A minibinder against a turtle C-type lectin domain-containing protein

An isoleucine at the very end of the target chain was the landmark of this site, a hydrophobic side chain beside cysteine-bearing strands and a rim of basic residues. The target was a C-type lectin domain-containing protein from Testudines, and the sequence used may be just one domain of it. Nothing was measured in the laboratory: the structures and all effects on binding were predicted by a model.

Target sequence: ETGPAPAEIRAPLCRGSGCKLCPRHWVPHRDKCYWLSEENQYWSRGRDDCSRRRSHLLVIQDREELEFTQKITGNQIPVWIGLNITSPGRKWTWVDGSPLNQTLFKVSGPAEENSCAAVKKNQIKSEICNTDYKWICQKEAVLI

Starting binder sequence: MSEEERKEKHAEEIIEMLLEYLGFAEYSEKYDPELGRAVREALEEFVRKNIDNPEKLREVIIEIFEIFKEAKSQEELARRLIEFLRSQ

The two are predicted to dock like this:
């Protein structure tokens, strides 16, 4: 958090003809909510934790979103995102099933069976999935 | 998806988001099952009753946030929320 009190910021989201709600301690951006974990875990445990929170690991759709989420982390630590190698074909695949858009993003490092993606310093990097990193969960804001 | 299924899904989304915000979701750091269940029941009754009245939903949600800001404990928050919601 880098601005005014979160409660005041969230309260104005109910302006005009609609409200966009995010949970407490989640950061709103566009029509989505983002949350950085406080603990470090394996990629799969982060994925399961996001599911328990009715969300999913971060799926990055464009450069602006990557840059925004790096502000959440302070751009200093690696964080798990919702991208890993799927078989067959050893393709980088987002947790929503979509393939990585290699025109927008390149993953540095090997594309092997036990490879998961983390972000650090605005770069997507291949990491061993059983590494302990923080993760980012993402969900749609609830419209009222 | 039928219109009734869409409304029920939307109601559930609102209820869960509010529970998460207020600290009554199961994964909340200081989750209390009895308080969480009671607040959930009150929210479910209100939201489902008013799913077709978004103006009413927004008015009540604004007051829920005011109660949240004022309450000094999760126990006080739950009591005030339940009393308020049941009056709606």
């Amino acid at each position: 958090e880098t601005g005014p009190a979160p409660a005041e910021i969230r309260a104005p989201l109910c302006r005009g003809s609609g409200c966009k709600l995010c949970p407490r301690h989640w950061v709103p951006h566009r029509d989505k909510c983002y949350w950085l974990s406080e603990e470090n875990q394996y990629w799969s445990r982060g994925r399961d934790d996001c599911s328990r929170r009715r969300s999913h690991l971060l799926v990055i759709q464009d450069r602006e979103e990557l840059e925004f989420t790096q502000k959440i982390t302070g751009n200093q630590i690696p964080v798990w995102i919702g991208l890993n190698i799927t078989s067959p074909g050893r393709k980088w695949t987002w947790v929503d099933g979509s393939p990585l858009n290699q025109t927008l993003f390149k993953v540095s490092g090997p594309a092997e069976e036990n490879s998961c993606a983390a972000v650090k310093k605005n770069q997507i990097k291949s990491e061993i999935c059983n590494t302990d990193y923080k993760w980012i969960c993402q969900k749609e804001a609830v419209l009222i | 998806m039928s219109e009734e299924e869409r409304k029920e899904k939307h109601a559930e989304e609102i209820i869960e988001m509010l529970l998460e915000y207020l600290g009554f979701a199961e994964y909340s750091e200081k989750y209390d099952p009895e308080l969480g269940r009671a607040v959930r029941e009150a929210l479910e009754e209100f939201v489902r009753k008013n799913i077709d009245n978004p103006e009413k939903l927004r008015e009540v949600i604004i007051e829920i946030f005011e109660i949240f800001k004022e309450a000094k404990s999760q126990e006080e928050l739950a009591r005030r929320l339940i009393e308020f919601l049941r009056s709606q």

The starting binder met the target with its first and third helices. From the first, Met17 lay against target Leu21, Cys22, Pro23 and Val142, while Glu20 formed a salt bridge with target Lys139. Binder Ile14, Leu57, Arg58 and Ile61 gathered around the terminal isoleucine, Ile144. Each candidate was made from, and compared with, the best design up to that point, here called the working design.

1. Mutating binder glutamate 13 to aspartate gave a predicted improvement in affinity over the starting design. Both side chains rested on target Val142 from the first helix, so the contacts did not explain the gain. Aspartate carries the same charge on a side chain one carbon shorter, which may have fitted this spot more neatly. The candidate became the working design.

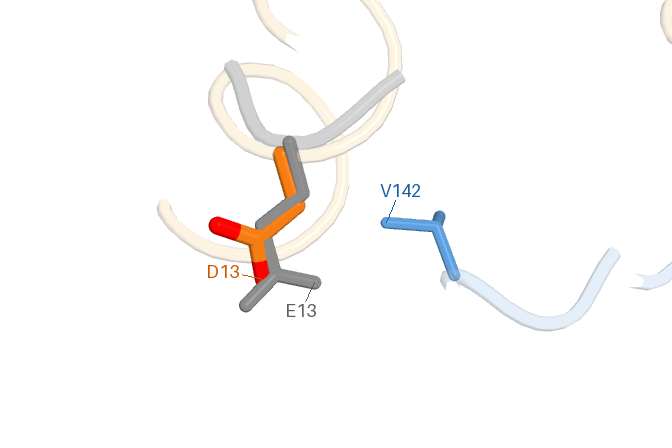
Binder glutamate 13 to aspartate beside target Val142, with the old side chain gray, the new one orange and the target blue. Only one of the repeated predictions is pictured each time, with dashes for its possible hydrogen bonds; the discussion ignores those that don't recur across predictions.

2. After the mutations tyrosine 21 to leucine and phenylalanine 68 to aspartate, the modelled interface was plausibly less stable. Both aromatic rings had lain against target Arg24. The new leucine kept contact with target Pro23 and made a backbone hydrogen bond to Arg24, and the aspartate formed a salt bridge with target Arg10. Elsewhere, binder Ile14 reached target Val142 and binder Tyr27 left target Arg53. The new polar interactions apparently did not repay the lost packing, and the pair was dropped.

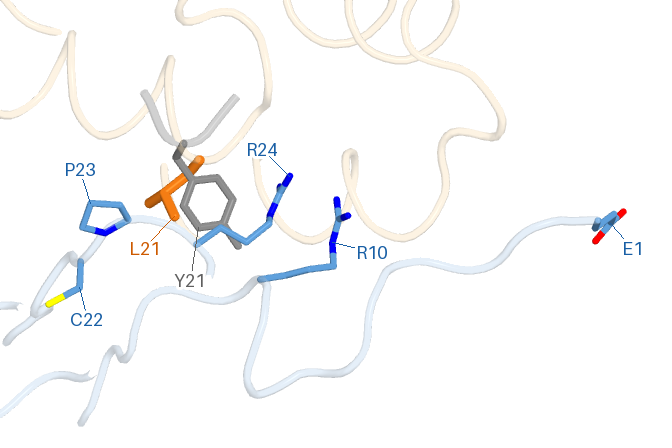
Binder tyrosine 21 to leucine, with target Arg10, Cys22, Pro23 and Arg24.

3. Next to the working design, the candidate with isoleucine 14 to aspartate and phenylalanine 68 to glutamine was predicted to bind far worse. It could not be placed reliably on the target. Binder Ile14 had touched target Ile144, and binder Phe68 had covered target Arg24. Polar replacements probably suited that packing poorly, though the blame could not be divided between them.

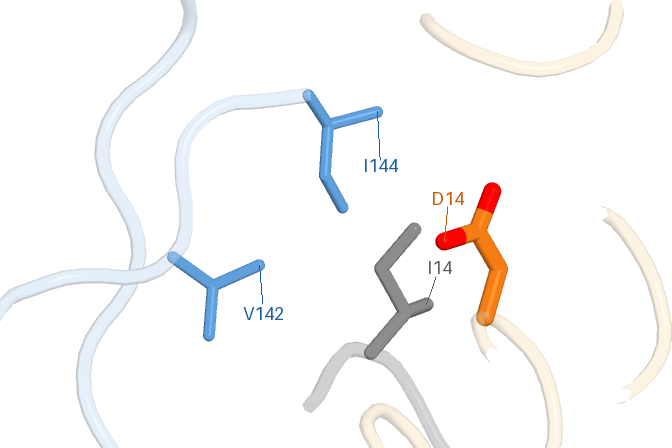
Binder isoleucine 14 to aspartate, near target Val142 and Ile144.

4. Our model estimated that methionine 17 to asparagine greatly diminished binding. The methionine had spanned target Leu21, Cys22, Pro23, Lys139 and Val142, and without it no convincing complex emerged. A polar amide was presumably a poor match for this largely hydrophobic patch, where it would have to shed water for little return.

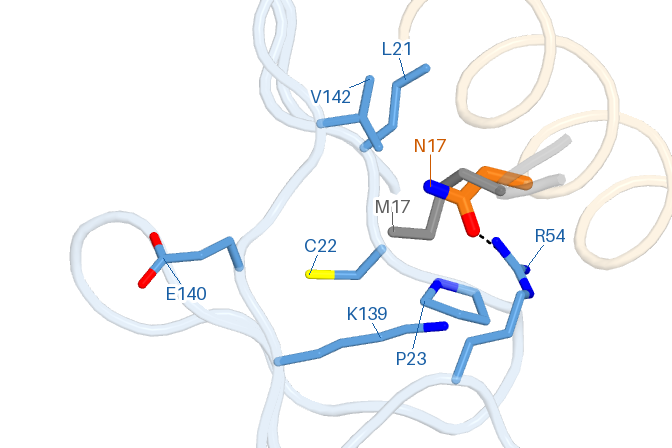
Binder methionine 17 to asparagine, among target Leu21, Cys22, Pro23, Lys139 and Val142.

5. Against the working design, arginine 58 to tyrosine likely lost on predicted binding, and by a wide margin. This third-helix arginine had been leaning on target Cys19, whereas the mutant's position on the target was uncertain. A rigid ring may have been unable to follow that stretch of chain as a long, flexible side chain could.

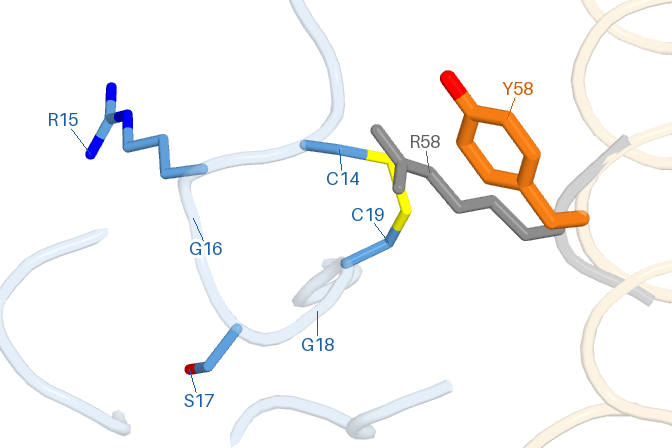
Binder arginine 58 to tyrosine, alongside the target segment from Cys14 to Cys19.

6. With phenylalanine 65 to leucine, predicted affinity showed no real departure from the working design. The smaller third-helix side chain gave up target Leu21 and found no lasting partner. Binder Ile62 picked up target Cys14, while binder Tyr27 lost target Arg53. The gain may have roughly offset the losses, and Phe65 was retained.

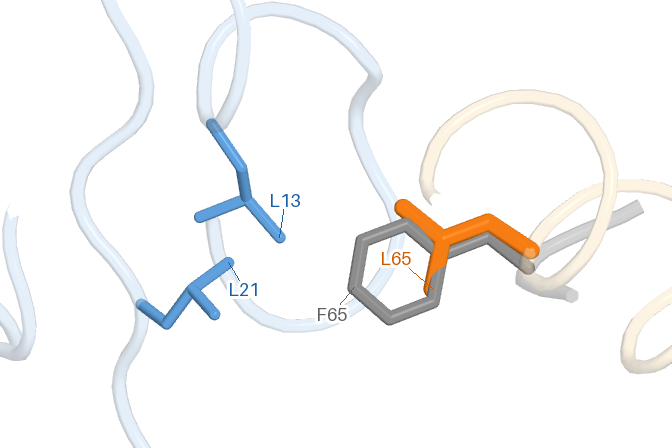
Binder phenylalanine 65 to leucine, with target Leu13 and Leu21.

7. The interface after aspartate 13 to valine and isoleucine 14 to methionine was predicted to be far less stable. The original residues had sat against target Val142 and Ile144, respectively, and the mutant gave no trustworthy arrangement to compare. Hydrophobicity alone did not seem sufficient here. The lost charge, the altered shapes or both could have been responsible.

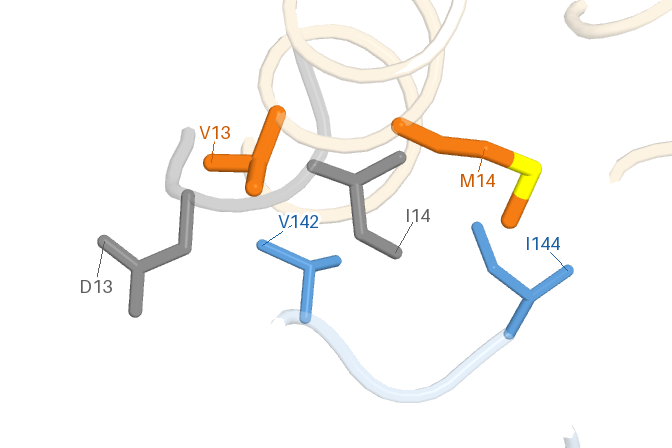
Binder aspartate 13 to valine and isoleucine 14 to methionine, by target Val142 and Ile144.

8. Compared with the working design, the glutamate 20 to isoleucine candidate was expected to bind much more weakly. The glutamate had lain on target Pro23 and paired with target Lys139. Isoleucine offers carbon for packing but nothing to answer a lysine's charge. The missing salt bridge was the likely cause, although the mutant complex was too uncertain to inspect.

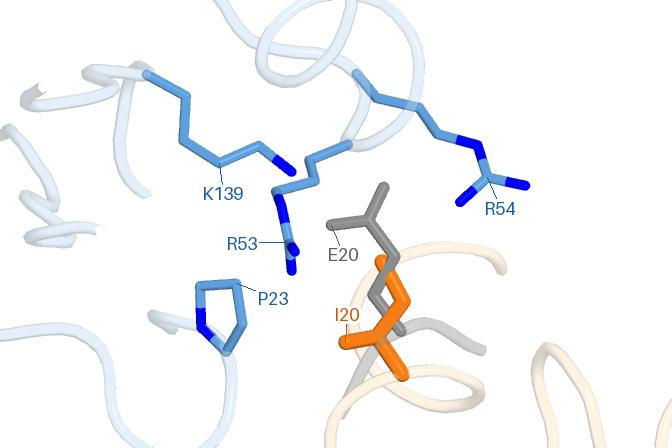
Binder glutamate 20 to isoleucine, with target Pro23, Arg53, Arg54 and Lys139.

9. The model estimated that methionine 17 to valine, together with arginine 79 to glutamate, greatly boosted binding. Valine still met target Leu21, Cys22, Pro23 and Val142, giving up only Lys139, and binder Ile62 gained target Cys14. Position 79, on the fourth helix, had no persistent contact before or after. A compact valine may have filled the patch at less cost in flexibility, and the added negative charge may have suited the basic site, but neither effect was isolated. Both mutations entered the working design.

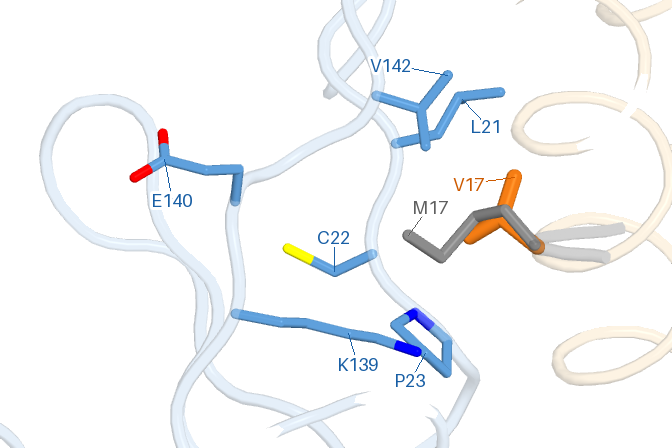
Binder methionine 17 to valine, among target Leu21, Cys22, Pro23, Lys139 and Val142.

10. Set against this new working design, leucine 18 to tryptophan likely lost heavily on computed binding. The first-helix leucine had only grazed target Leu21, whereas tryptophan pressed on both that residue and Ile144, and the binder shifted. Binder Phe65 moved from target Leu21 to Ile9, binder Ile61 gained target Cys19, and binder Ile62 lost target Cys14. The bulky ring seemed to make its own contacts at the expense of the overall fit.

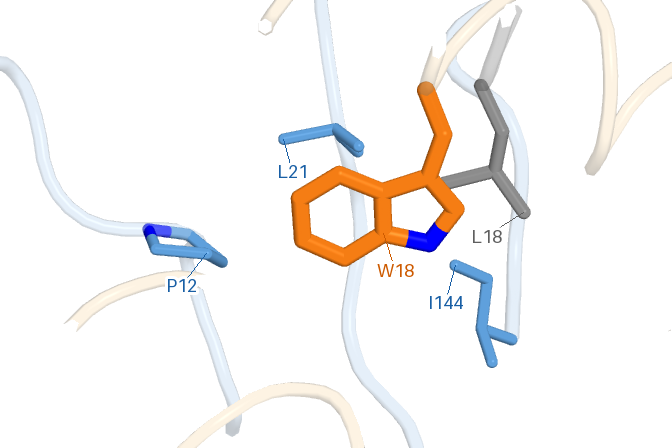
Binder leucine 18 to tryptophan, with target Pro12, Leu21 and Ile144.

11. Valine 17 to leucine with tyrosine 27 to glutamate brought a steep decline in predicted affinity. The model found no dependable way to seat this binder. The valine had occupied the patch around target Leu21 and Val142, and the tyrosine had reached from a loop to target Arg53. Leucine's different branching or the loss of the ring might each have contributed.

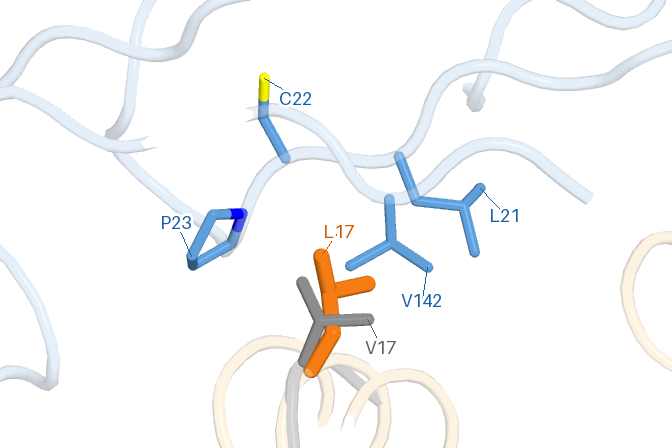
Binder valine 17 to leucine, facing target Leu21, Cys22, Pro23 and Val142.

12. After glutamate 16 to arginine, the computed interface was plausibly less stable. The side chain still lay against target Arg54, but now brought a positive charge close to it. Binder Glu20 lost both target Pro23 and its salt bridge to Lys139, and binder Tyr27 lost target Arg53, although binder Leu18 gained target Leu21. Repulsion probably unsettled this charged edge of the site.

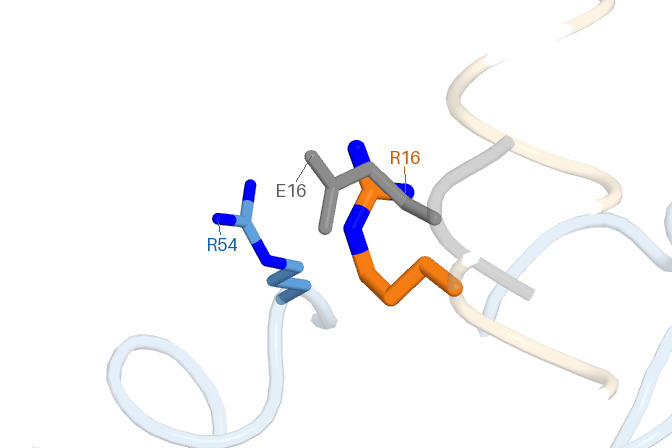
Binder glutamate 16 to arginine, beside target Arg54.

13. Next to the working design, the aspartate 13 to glycine candidate bound far worse in the prediction. Glycine hardly reached target Val142. Binder Ile14 took up contact there, but binder Tyr27 and Phe65 came away from target Arg53 and Leu21, respectively. Besides removing a side chain, glycine may have loosened the first helix, which would account for effects so far from the mutation.

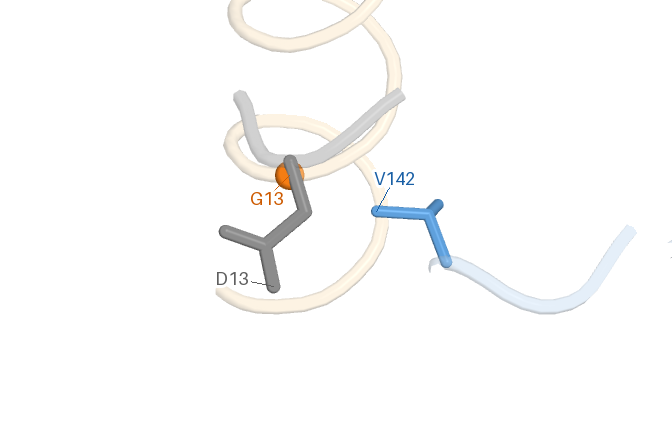
Binder aspartate 13 to glycine, beside target Val142.

14. By our model's estimate, phenylalanine 68 to glutamine, this time alone, sharply diminished binding. Glutamine merely brushed target Arg24, where the ring had been well seated, and binder Phe65 lost target Leu21. An aromatic face offers an arginine broad packing and a possible cation–pi interaction, which an amide apparently could not replace.

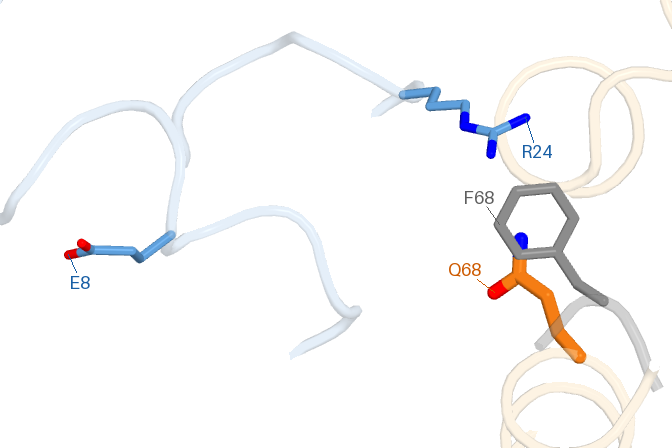
Binder phenylalanine 68 to glutamine, with target Glu8 and Arg24.

15. Against the working design, proline 54 to alanine with lysine 69 to glutamate likely won on predicted binding. Neither third-helix position changed its own contacts: residue 54 still skimmed target Ile144, and residue 69 had no regular partner. Binder Arg58, however, moved its backbone hydrogen bond from target Ser17 to Gly16 and settled against that glycine. Binder Ile61 gained target Cys14, while binder His10 lost its hydrogen bond to the backbone of target Leu143. The benefit was presumably indirect, through helix geometry or overall charge. Both mutations were carried forward.

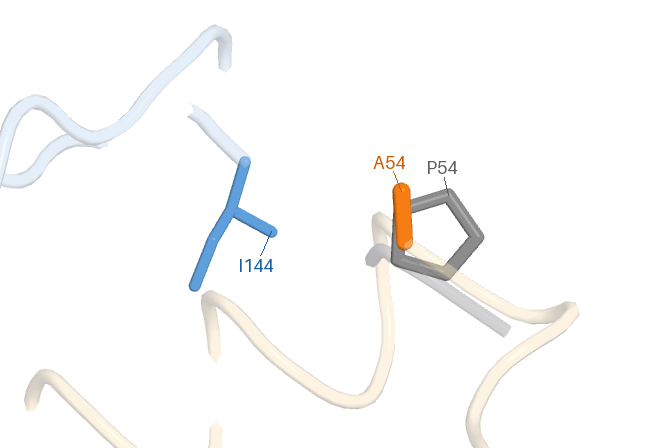
Binder proline 54 to alanine, near target Ile144.

16. For histidine 10 to arginine with asparagine 50 to histidine, computed affinity declined from the updated working design. His10 had made only glancing contact with target Val142 and Leu143, and the arginine hydrogen-bonded to the Leu143 backbone. Position 50, on the second helix, remained without a stable contact. Binder Tyr27 gained target Arg52, but binder Arg58 let go of target Gly16 and binder Ile62 of target Arg15. Those third-helix losses may have outweighed the new bond.

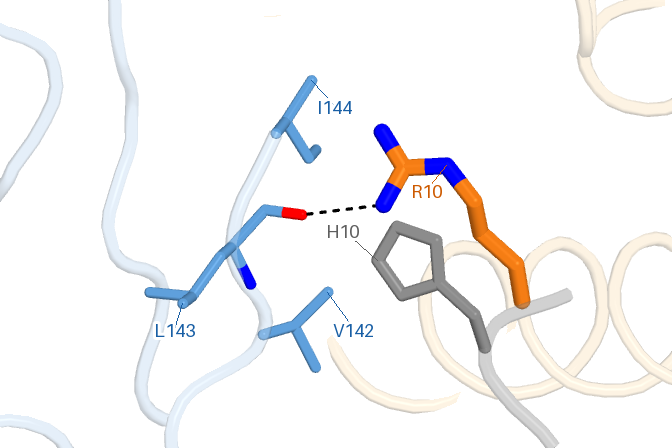
Binder histidine 10 to arginine, with target Val142, Leu143 and Ile144.

17. With tyrosine 21 to aspartate and arginine 58 to leucine, the interface was expected to be far less stable. No well-defined complex was obtained. The tyrosine had rested on target Pro12, Pro23 and Arg24. The arginine had run along target Gly16 through Cys19, touched Ile144 and hydrogen-bonded to the Gly16 backbone. Shortening both side chains probably removed too much of the binding surface at once.

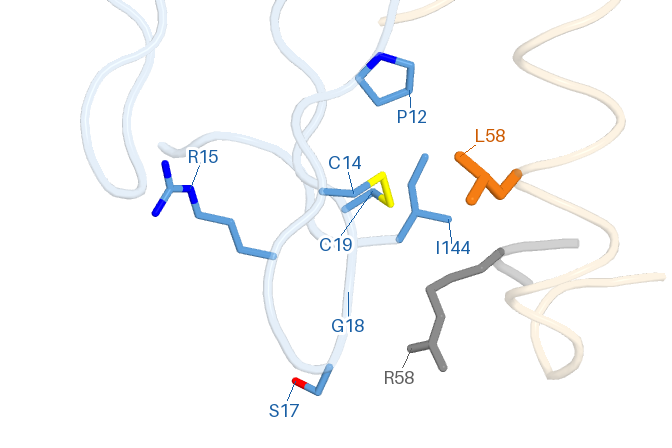
Binder arginine 58 to leucine, with target Cys14, Arg15, Ser17, Gly18, Cys19 and Ile144.

18. Relative to the working design, the candidate carrying leucine 57 to alanine and phenylalanine 68 to isoleucine was predicted to bind much more poorly. Its placement was unresolved. Alanine would offer target Ile144 less surface than the leucine had, and isoleucine lacks the flat ring that had met target Arg24. The result agreed with the earlier replacements of Phe68, although either mutation could have caused it.

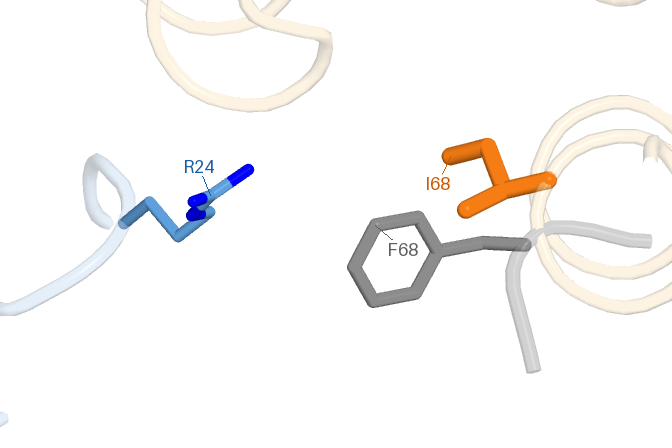
Binder phenylalanine 68 to isoleucine, beside target Arg24.

19. The model estimated that histidine 10 to serine greatly diminished binding. The histidine's light touch on target Val142 and Leu143 disappeared. Farther away, binder Arg58 lost its hydrogen bond and packing with target Gly16, and binder Ile61 lost target Cys14. The local contacts seemed too slight to explain the drop, so the histidine may have helped hold the binder in register.

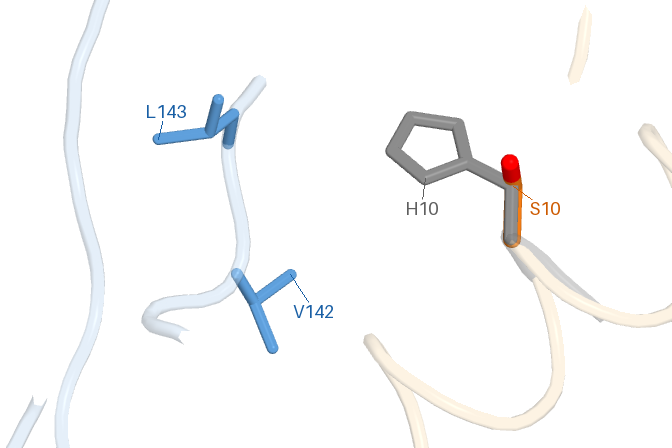
Binder histidine 10 to serine, with target Val142 and Leu143.

The best design overall was candidate 15, predicted to bind far better than the start. It carried glutamate 13 to aspartate, methionine 17 to valine, proline 54 to alanine, lysine 69 to glutamate and arginine 79 to glutamate.

Final binder sequence: MSEEERKEKHAEDIIEVLLEYLGFAEYSEKYDPELGRAVREALEEFVRKNIDNAEKLREVIIEIFEIFEEAKSQEELAERLIEFLRSQ

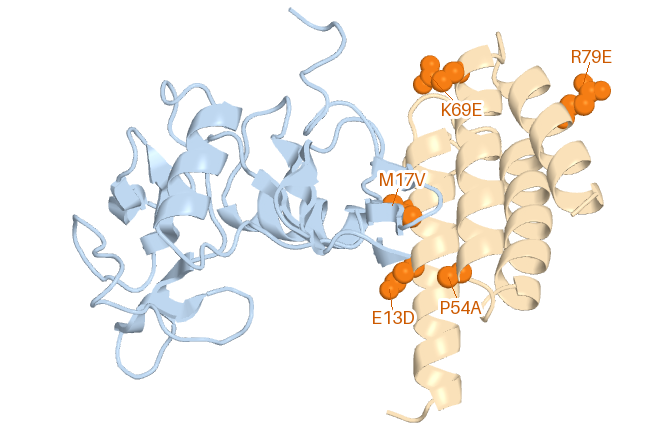
The whole final complex, with the target pale blue, the binder pale orange and the side chains that differ from the start as orange spheres.

Taken together, the predictions favored a closely fitted hydrophobic centre. Binder position 17 called for a nonpolar side chain against target Leu21, Cys22, Pro23 and Val142, and the best design had valine there. Binder Ile14 and Leu57 held target Ile144, while binder Ile61, Ile62 and Phe65 gathered on target Cys14, with leucine tolerated at 65 in an earlier background. Around this centre, the model preferred acidic binder residues: Asp13 beside target Val142, Glu16 at target Arg54 and Glu20 at target Lys139. It also favored keeping the binder's aromatic rings on target Arg24, clearly for Phe68 and more tentatively for Tyr21, which was only changed in pairs. Binder Arg58 was preferred along the target stretch from Gly16 to Cys19, and binder His10 near the target's tail.

The changes to avoid, on these predictions, were polar side chains in the hydrophobic centre, a bulky ring at binder position 18 or 58, glycine at 13, a positive charge at 16 and loss of the acid at 20. Both favorable double mutations replaced a basic residue outside the contact surface with glutamate. That suggested this arginine-rich site might prefer a more negative binder, although no candidate tested that change alone.